# Reshaping a two-helix minibinder against an Epulonipiscium exonuclease domain

The target, an exonuclease domain-containing protein from unclassified Candidatus Epulonipiscium: MDKYVVLDIESTGTKPTESEIIEIGALYIQDNQIVKKFNTFVKPTQSIPSYVTNITGIQDEWVKFAPDISKVLPKFISFCEDAVLVGHNITLFDYRILKANAIKLNLDFNFKIIDTLLIARSGLKHLESRKLGDLCTFYNINLTNAHRAYSDALATYYLLLNLHKDFGEDNPDLFIPKQVNWKIPKPK

The starting binder, 68 residues long: MTLQEVFDKIRQFQEDLRDDVQEAILEKYDDADEEAQEELDEIYDDLSEELDSSLESTYDFFQYLENN

The two are predicted to dock like this:
């Protein structure tokens, strides 16, 4: 039986130790069905820098009454249970930012992952782009609210289903969950 | 080309570069042993800082020009 959580986050940057999570969207999948959903904004410690709003579209007024990461992250970890985490470039982006924030809060965060970008690189290397939006176009997946974490998480779930339909029988190893060994870099 | 169109192109180039860097590192990461993964992690950490800083600097310069 496969339990997995398909997720996407929005953050204030890409560097895991300095980035704040401002939105989490996720779907809990069990027995090939969506059984619960997680969709929340997260209040950052300071106003969202204007350049981040320009990139993400997320406004200060949307997050000012949201719970902060100390409230959200424990609930998100409970939501994940013992599931495998799935995301697009989750290896370098989502997992690391989540892990770094969990460590700051003294929370255990250790999950196996499946990365849809890695699967797409193996099976769809001939495409010019493997960005989520471009893969959604390739598979005719409708993205109604691009750049919103829950909408992107839902799109990633449909992408996973299409990748598995195309590559799962002939290349099952692409879908084996991987242990993450990344550790927060030591201070220089 | 308008000032806004120039800045949109620069921002798009920086975002595309970030995505290309992430994908290239991910490709090497998938085949790497633990020691090589640690080296890639250090490289990516440094590049992440530079990429975030570059996006901020571009936006700040655009805001300066719009306000003058």
């Amino acid at each position: 039986m496969d339990k997995y959580v398909v997720l996407d986050i929005e953050s204030t940057g890409t560097k895991p130790t300095e980035s704040e999570i401002i939105e989490i969207g996720a779907l809990y999948i069990q027995d090939n069905q969506i059984v619960k959903k997680f969709n929340t904004f997260v209040k950052p410690t300071q106003s969202i820098p204007s350049y981040v709003t320009n990139i993400t579209g997320i406004q200060d007024e949307w997050v000012k009454f949201a719970p902060d990461i100390s409230k959200v992250l424990p609930k998100f970890i409970s939501f994940c249970e013992d599931a495998v985490l799935v995301g697009h470039n989750i290896t370098l982006f989502d997992y690391r930012i989540l892990k770094a924030n969990a460590i700051k809060l003294n929370l255990d965060f250790n999950f196996k992952i499946i990365d849809t970008l890695l699967i797409a690189r193996s099976g769809l290397k001939h495409l010019e782009s493997r960005k989520l939006g471009d893969l959604c176009t390739f598979y005719n997946i409708n993205l109604t609210n691009a750049h919103r974490a829950y909408s992107d998480a839902l799109a990633t779930y449909y992408l996973l289903l299409n990748l598995h339909k195309d590559f799962g029988e002939d290349n099952p190893d692409l879908f084996i969950p991987k242990q993450v060994n990344w550790k927060i870099p030591k201070p220089k | 080309m308008t000032l806004q169109e120039v800045f949109d192109k620069i921002r798009q180039f920086q975002e595309d570069l970030r995505d290309d860097v992430q994908e290239a590192i991910l490709e090497k990461y998938d085949d790497a042993d633990e020691e090589a993964q640690e080296e890639l992690d250090e490289i990516y950490d440094d590049l992440s800082e530079e990429l975030d800083s570059s996006l901020e600097s571009t936006y700040d310069f655009f805001q300066y020009l719009e306000n003058n």

On the target, the site spans helical patches around Tyr51, Leu92 and Leu118, plus loops bearing Thr14, Lys15, Lys131 and Trp182. It is rich in positive charge, and the binder approaches it with two acidic helices.

All structures and binding effects here are computed, not measured. Each step modifies the best design so far and is compared with it.

## Step 1: p.Arg11Lys and p.Glu56Lys

Problem: Binder Arg11 grazes target Asn54, and Glu56 rests against target Tyr51. What does lysine do at both positions?

Solution: The pair is predicted to be harmless but brings no gain, so it is dropped. Lys11 hydrogen-bonds to the Asn54 backbone, and Lys56 still meets Tyr51, suggesting that this contact needs no negative charge.

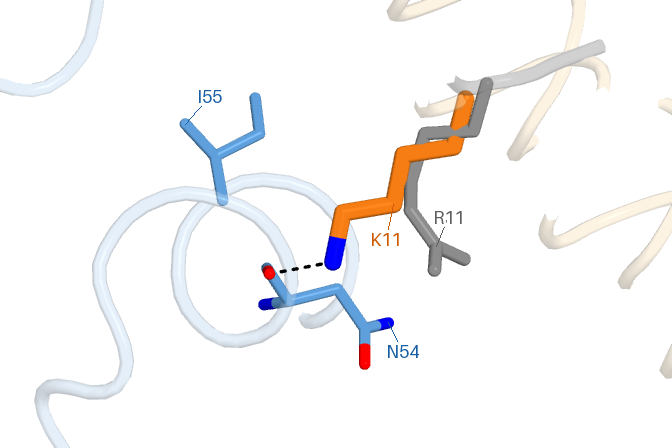
p.Arg11Lys near target Asn54 and Ile55, with the old side chain gray, the new one orange and target residues blue. Throughout, dashed lines are the polar contacts of just the one model drawn; the description keeps to bonds found in a majority of the models.

## Step 2: p.Glu27Tyr and p.Glu56Tyr

Problem: Binder Glu27 forms a salt bridge with target Arg121, while Glu56 touches target Tyr51. How do two tyrosines compare?

Solution: Predicted affinity holds steady, and the starting design stays. Tyr27 lies against Arg121 without the charge pairing. Tyr56 contacts target Pro49 and Tyr51 and hydrogen-bonds to the backbone of Thr12 and Gly13. Gains and losses may cancel.

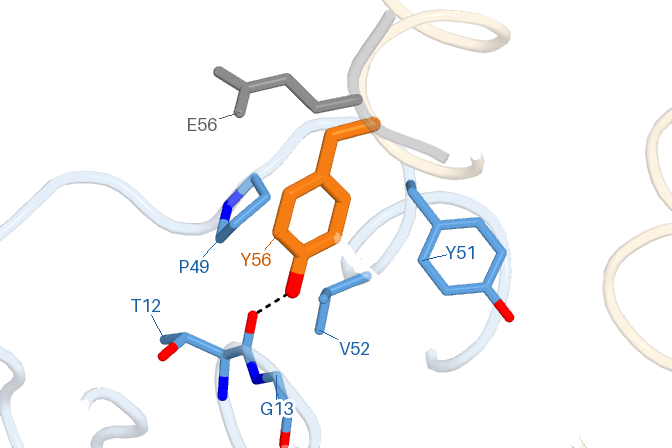
p.Glu56Tyr with target Thr12, Gly13, Pro49 and Tyr51.

## Step 3: p.Glu56Asp and p.Tyr59His

Problem: Binder Glu56 touches target Tyr51, and Tyr59 covers target Ser50, Tyr51 and Asn54. What happens when both shrink?

Solution: The design ranks worse. Asp56 keeps its partner, but His59 no longer reaches Asn54. The smaller, more polar ring may cover this helix less well.

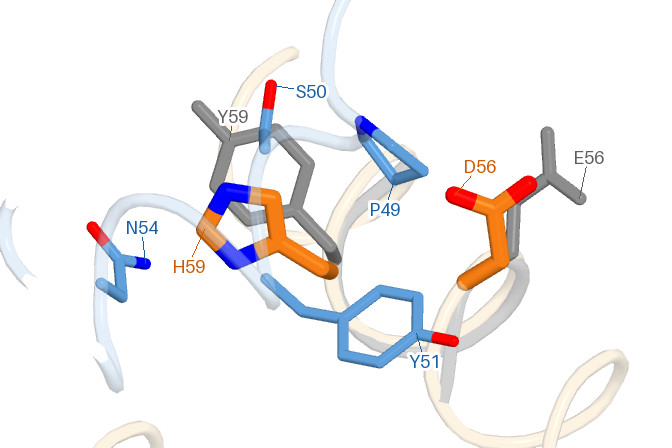
p.Tyr59His and p.Glu56Asp beside target Ser50, Tyr51 and Asn54.

## Step 4: p.Gln22Arg, p.Glu49Arg and p.Asp52Tyr

Problem: Binder Gln22 hydrogen-bonds to target Asn89, Glu49 pairs with target Lys15, and Asp52 nestles against target Gly13 and Thr14, hydrogen-bonding to the latter. How do two arginines and a tyrosine fare?

Solution: Predicted affinity falls sharply, and no reliable bound arrangement emerges. Arg49 could repel Lys15, and Tyr52 could crowd the loop, but the effects cannot be separated.

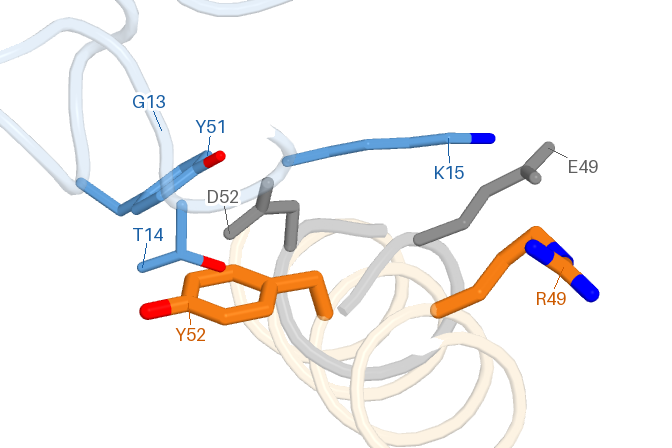
p.Asp52Tyr and p.Glu49Arg with target Gly13, Thr14 and Lys15.

## Step 5: p.Glu23Lys, p.Asp41Glu and p.Asp46Ala

Problem: Binder Glu23 forms salt bridges with target Arg121 and Arg130, Asp41 with target Arg96, and Asp46 with target Lys188. What follows from reversing, lengthening and removing these charges, respectively?

Solution: The variant is predicted to bind worse. Lys23 sits near the like-charged Arg130, Glu41 hydrogen-bonds to target Trp182 instead of pairing with Arg96, and Ala46 has no lasting contact. Poorer charge matching is a likely cause.

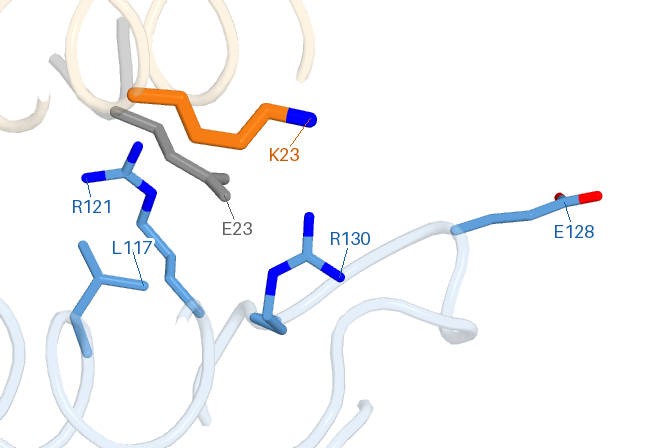
p.Glu23Lys near target Arg121 and Arg130.

## Step 6: p.Asp45Tyr and p.Glu56Phe

Problem: Binder Asp45 pairs with target Lys15, and Glu56 leans on target Tyr51. What do aromatic rings do here?

Solution: They are predicted to be very harmful together, leaving the binder's placement uncertain. Since position 56 has already accepted tyrosine, suspicion falls more on Tyr45, which replaces a charge with bulk.

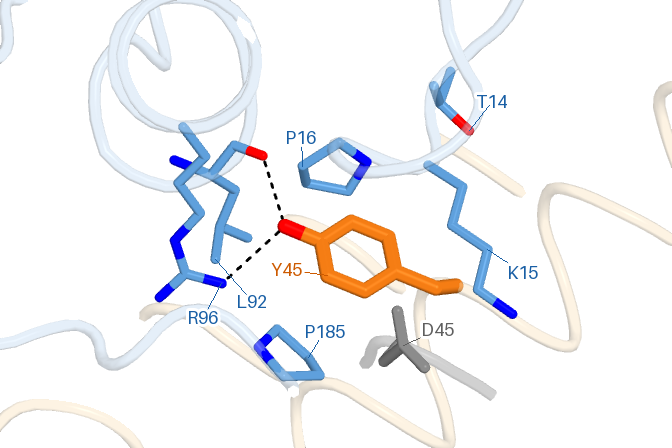
p.Asp45Tyr among target Thr14, Lys15 and Arg96.

## Step 7: p.Asp52Leu and p.Glu56Trp

Problem: Binder Asp52 hydrogen-bonds to target Thr14, including its backbone, and Glu56 contacts target Tyr51. How does a hydrophobic pair compare?

Solution: It ranks far worse, with no trustworthy model of the complex. Leucine's side chain cannot make aspartate's hydrogen bonds, which may explain the loss, although the bulky Trp56 could contribute.

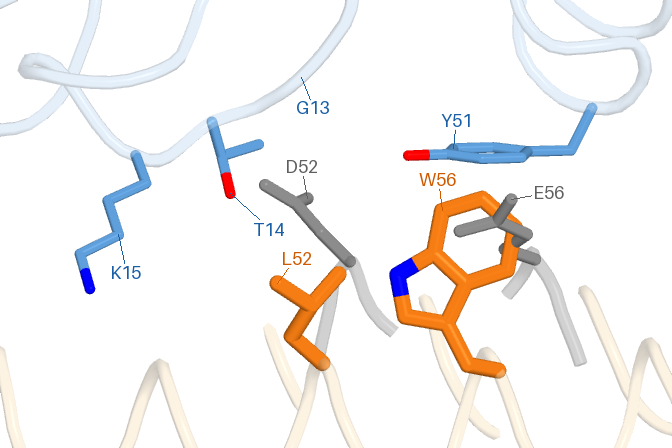
p.Asp52Leu and p.Glu56Trp with target Gly13, Thr14 and Tyr51.

## Step 8: p.Arg11Ile, p.Glu39Ile and p.Tyr44Leu

Problem: Binder Arg11 brushes target Asn54, Glu39 has no regular partner, and Tyr44 sits against target Leu92. What if all three become aliphatic?

Solution: The combination is expected to reduce affinity. Leu44 keeps the Leu92 contact, while neither isoleucine engages the target. Elsewhere, binder Asp19, Ile25 and Tyr29 lose contacts and others gain them, leaving the cause unclear.

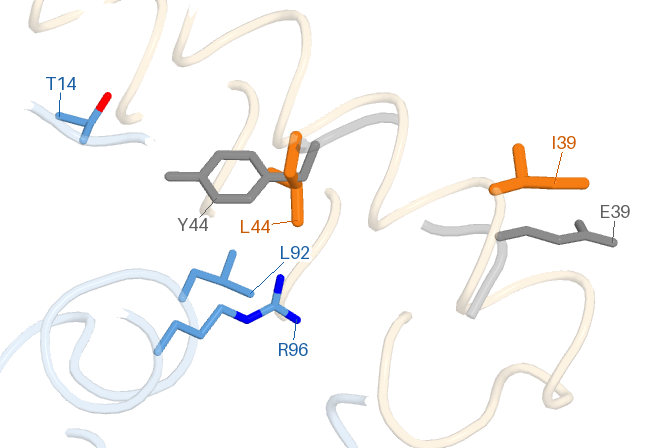
p.Tyr44Leu and p.Glu39Ile, shown with target Thr14, Leu92 and Arg96.

## Step 9: p.Ile25Val, p.Asp52Asn and p.Tyr59Leu

Problem: Binder Ile25 touches target Leu92, Asp52 grips the target's Thr14 loop, and Tyr59 spans target Ser50, Tyr51 and Asn54. What comes of trimming two side chains and neutralizing the acid?

Solution: Predicted affinity falls. Val25 still meets Leu92, but Asn52 hydrogen-bonds to Thr14 without the backbone bond, and Leu59 reaches only Ser50. Either thinned patch could be responsible.

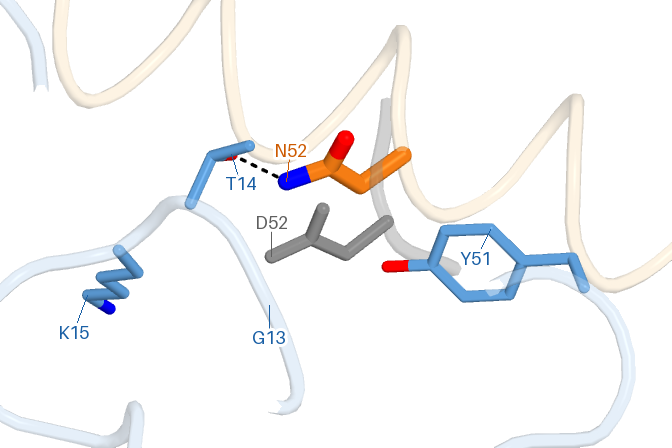
p.Asp52Asn beside target Gly13 and Thr14.

## Step 10: p.Ile25Trp and p.Glu49Tyr

Problem: Binder Ile25 contacts target Leu92, and Glu49 is salt-bridged to target Lys15. What is the effect of large rings at both?

Solution: The ranking hardly moves, so the starting design remains. Trp25 meets Leu92, and Tyr49 lies along Lys15. Packing against lysine's hydrocarbon stem may offset the lost salt bridge.

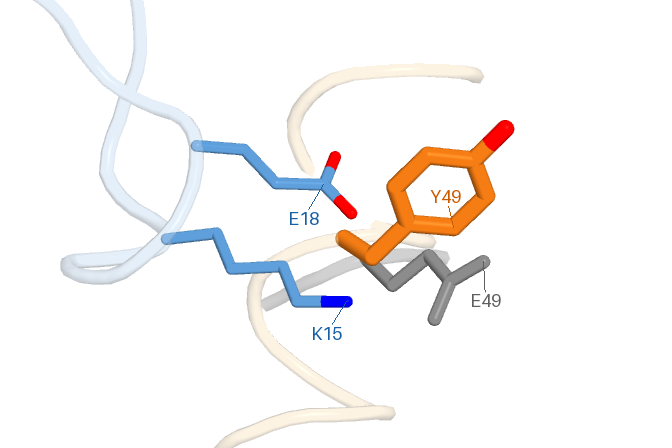
p.Glu49Tyr near target Lys15 and Glu18.

## Step 11: p.Arg18Tyr, p.Asp41Trp and p.Glu56Phe

Problem: Binder Arg18 skims target Thr14, Asp41 pairs with target Arg96 and touches Trp182, and Glu56 meets target Tyr51. How do three aromatics fare?

Solution: This set is predicted to be harmful. Tyr18 and Phe56 keep similar contacts, while Trp41 spreads over target Arg96 and Val180 through Trp182. Binder Asp45 switches from target Lys15 to Arg96. The added packing may not repay the disrupted charge pairs.

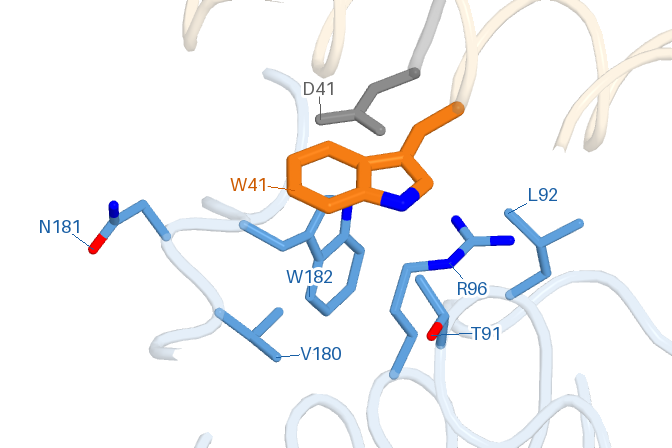
p.Asp41Trp with target Arg96, Val180, Asn181 and Trp182.

## Step 12: p.Asp19Ala, p.Leu26Ala and p.Asp45Met

Problem: Binder Asp19 and Asp45 pair with target Lys131 and Lys15, respectively, while Leu26 sits among target Thr91, Leu92, Leu117 and Leu118. What do two alanines and a methionine do?

Solution: The design is predicted to bind worse, and the binder shifts position. Ala19 touches Leu117, Met45 meets target Lys15 and Pro185, and Ala26 loses steady contact. Vacating that patch while removing salt bridges probably loosens the fit.

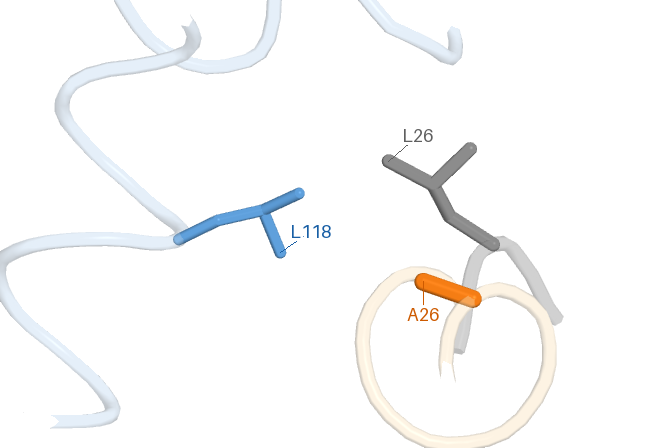
p.Leu26Ala near target Leu118, with the old binder superimposed on the new pose.

## Step 13: p.Arg11His, p.Leu26His and p.Tyr59Phe

Problem: Binder Arg11 grazes target Asn54, Leu26 occupies the target patch around Leu92 and Leu118, and Tyr59 covers target Ser50, Tyr51 and Asn54. How do two histidines and a phenylalanine compare?

Solution: Predicted affinity rises, and this becomes the best design so far. His11 settles against target Ile55, His26 contacts target Thr91, Leu92 and Leu118, and Phe59 retains tyrosine's partners. Binder Gln4, Phe7 and Arg18 gain contacts with target Asn54, Ile55 and Thr14, respectively, although Glu23 loses its salt bridges. Closer seating of the first helix near Ile55 may explain the gain, but no substitution can take sole credit.

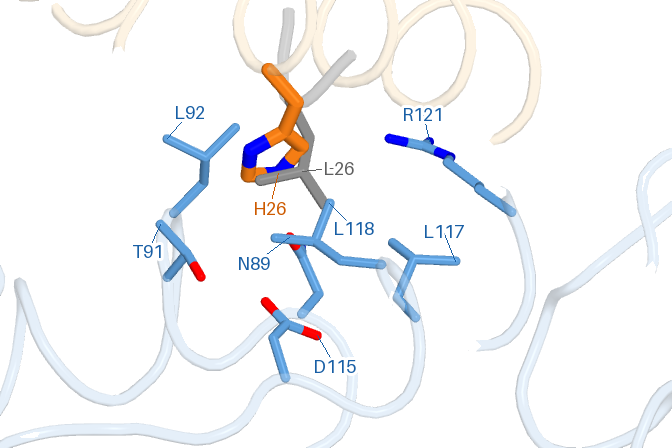
p.Leu26His among target Thr91, Leu92, Leu118 and Arg121.

## Step 14: p.Asp41Met and p.Ser48Trp

Problem: In the updated binder, Asp41 still pairs with target Arg96, and Ser48 fits against target Thr14 and Lys15. What do larger, hydrophobic residues do?

Solution: The variant ranks worse. Met41 contacts target Trp182, Lys183 and Pro185 instead of Arg96, and Trp48 only brushes Thr14. Binder His26 also leaves target Leu92 and Leu118. The missing salt bridge and a poor tryptophan fit are both plausible causes.

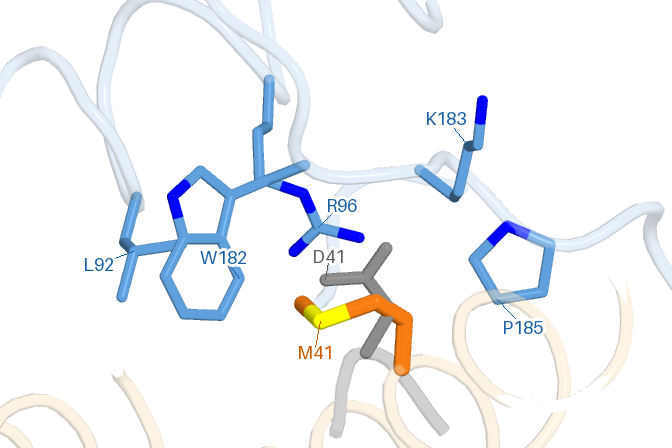
p.Asp41Met with target Arg96, Trp182, Lys183 and Pro185.

## Step 15: p.Gln22Glu, p.His26Asp and p.Glu56Gln

Problem: Binder Gln22 touches target Leu92, His26 meets target Thr91, Leu92 and Leu118, and Glu56 rests on target Tyr51. What does redistributing negative charge do?

Solution: Predicted affinity is about the same, so the step 13 design stays. Glu22 pairs with target Arg121 and hydrogen-bonds to Asn89, and Gln56 hydrogen-bonds to target Ser50. These additions may compensate for Asp26, which makes only glancing contact.

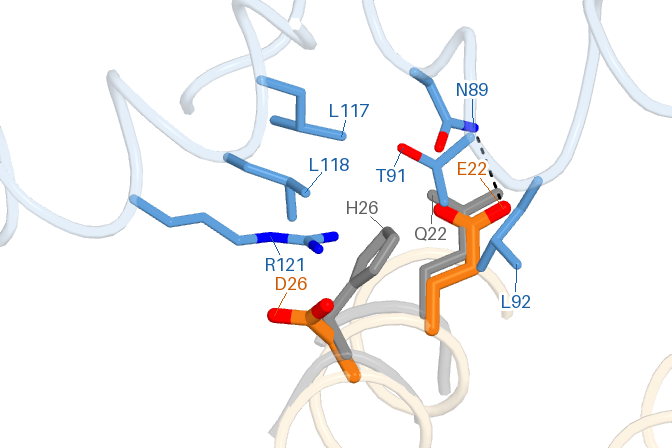
p.Gln22Glu and p.His26Asp near target Asn89, Leu92, Leu118 and Arg121.

## Step 16: p.Lys28Arg and p.Tyr44Leu

Problem: Binder Lys28 has no lasting target contact, and Tyr44 lies against target Leu92. How do arginine and leucine fare?

Solution: The pair is expected to enhance affinity, and both substitutions are carried forward. Arg28 stays unengaged, Leu44 packs against Leu92, and binder Tyr29 gains a hydrogen bond to the target's Asn181 backbone, though a few other contacts fade. Leucine is a natural partner for Leu92, but it also appeared in the lower-ranked step 8, so any benefit may depend on the accompanying residues.

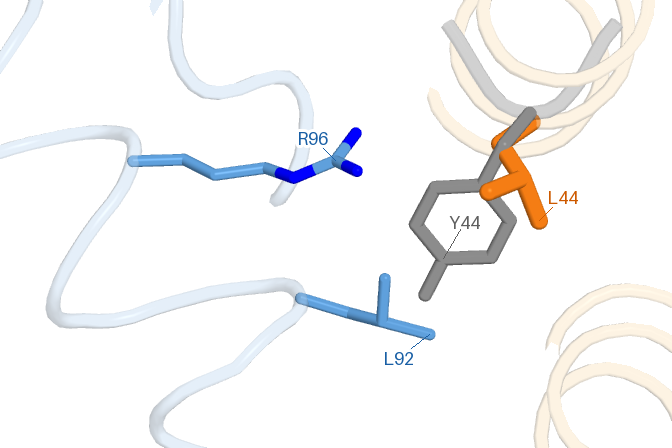
p.Tyr44Leu beside target Leu92 and Arg96.

## Step 17: p.Gln12Trp, p.Glu49Gln and p.Glu56Val

Problem: Binder Gln12 skims target Lys131, Glu49 pairs with target Lys15 near the like-charged Glu18, and Glu56 touches target Tyr51. What happens with a new ring and two fewer acids?

Solution: Predicted affinity drops steeply. The new residues keep their main neighbors, but the Lys15 salt bridge disappears, as does binder Tyr29's bond to target Asn181. Since Tyr49 was tolerated earlier, the contacts do not readily explain so large a drop.

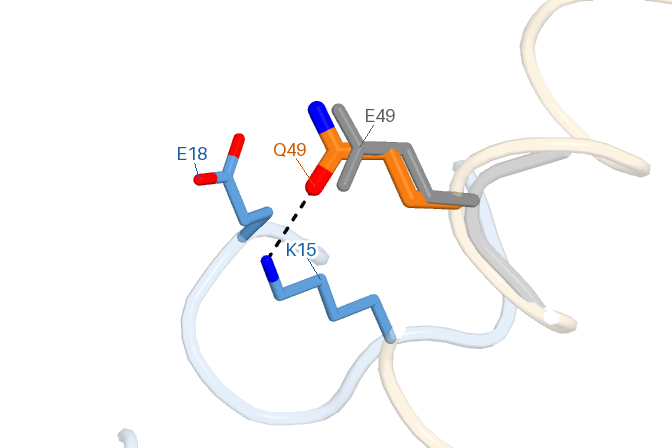
p.Glu49Gln near target Lys15 and Glu18.

## Step 18: p.Leu17Ile and p.Tyr29Glu

Problem: Binder Leu17 has no steady target contact, while Tyr29 lies against target Asn181 and hydrogen-bonds to its backbone. How do isoleucine and glutamate compare?

Solution: This design is predicted to bind far worse. Neither new residue holds a target contact. Losing tyrosine's reach to Asn181 is the likelier cause, although Ile17 could disturb the binder's own packing.

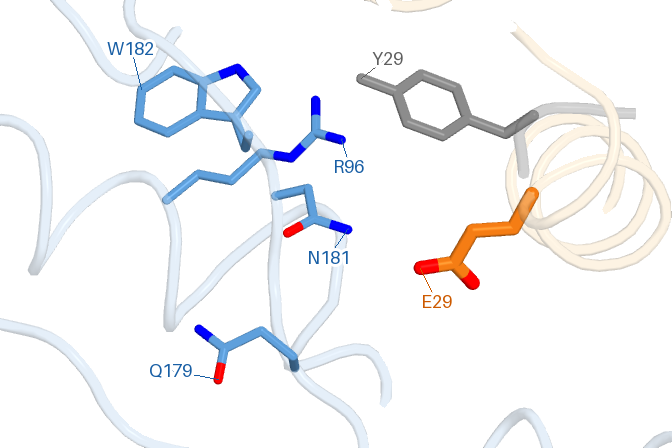
p.Tyr29Glu with target Arg96, Asn181 and Trp182.

## The final design

The overall best comes from step 16 and ranks far better than the start, with a confidently predicted interface. It carries p.Arg11His, p.Leu26His, p.Lys28Arg, p.Tyr44Leu and p.Tyr59Phe.

Its sequence: MTLQEVFDKIHQFQEDLRDDVQEAIHERYDDADEEAQEELDEILDDLSEELDSSLESTFDFFQYLENN

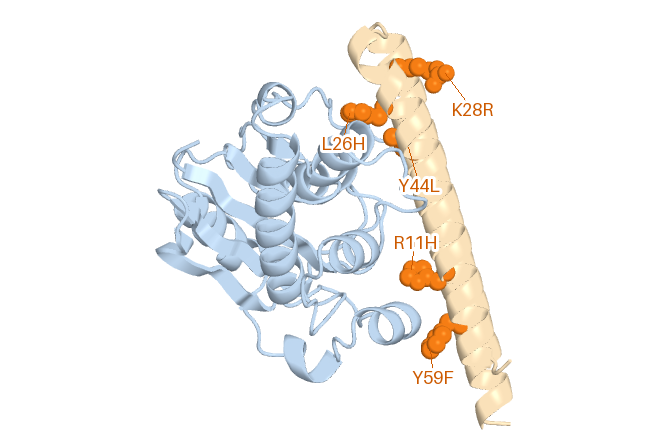
The final complex, with the target pale blue, the binder pale orange and side chains that differ from the start as orange spheres.

## What this target wants

Because substitutions came in groups, these preferences are inferences. The predictions favor acids facing the target's basic residues: binder Asp16 and Asp19 at Lys131, Glu34 at Lys183, Asp41 at Arg96 and Glu49 at Lys15. They also favor Asp52 and the small Ser48 against the target's Thr14 loop.

For packing, they favor binder Phe59 across target Ser50, Tyr51 and Asn54, His11 on target Ile55, Leu44 on target Leu92, and Tyr29 at target Asn181. Histidine suits binder position 26 beside target Leu118, although aspartate is tolerated alongside other changes. Position 56 accepts several chemistries.

The predictions argue against replacing binder Asp41, Asp45 or Asp52, shrinking the rings at 29 or 59, or placing positive charges opposite target Lys15 and Arg130. Every design that does so ranks worse.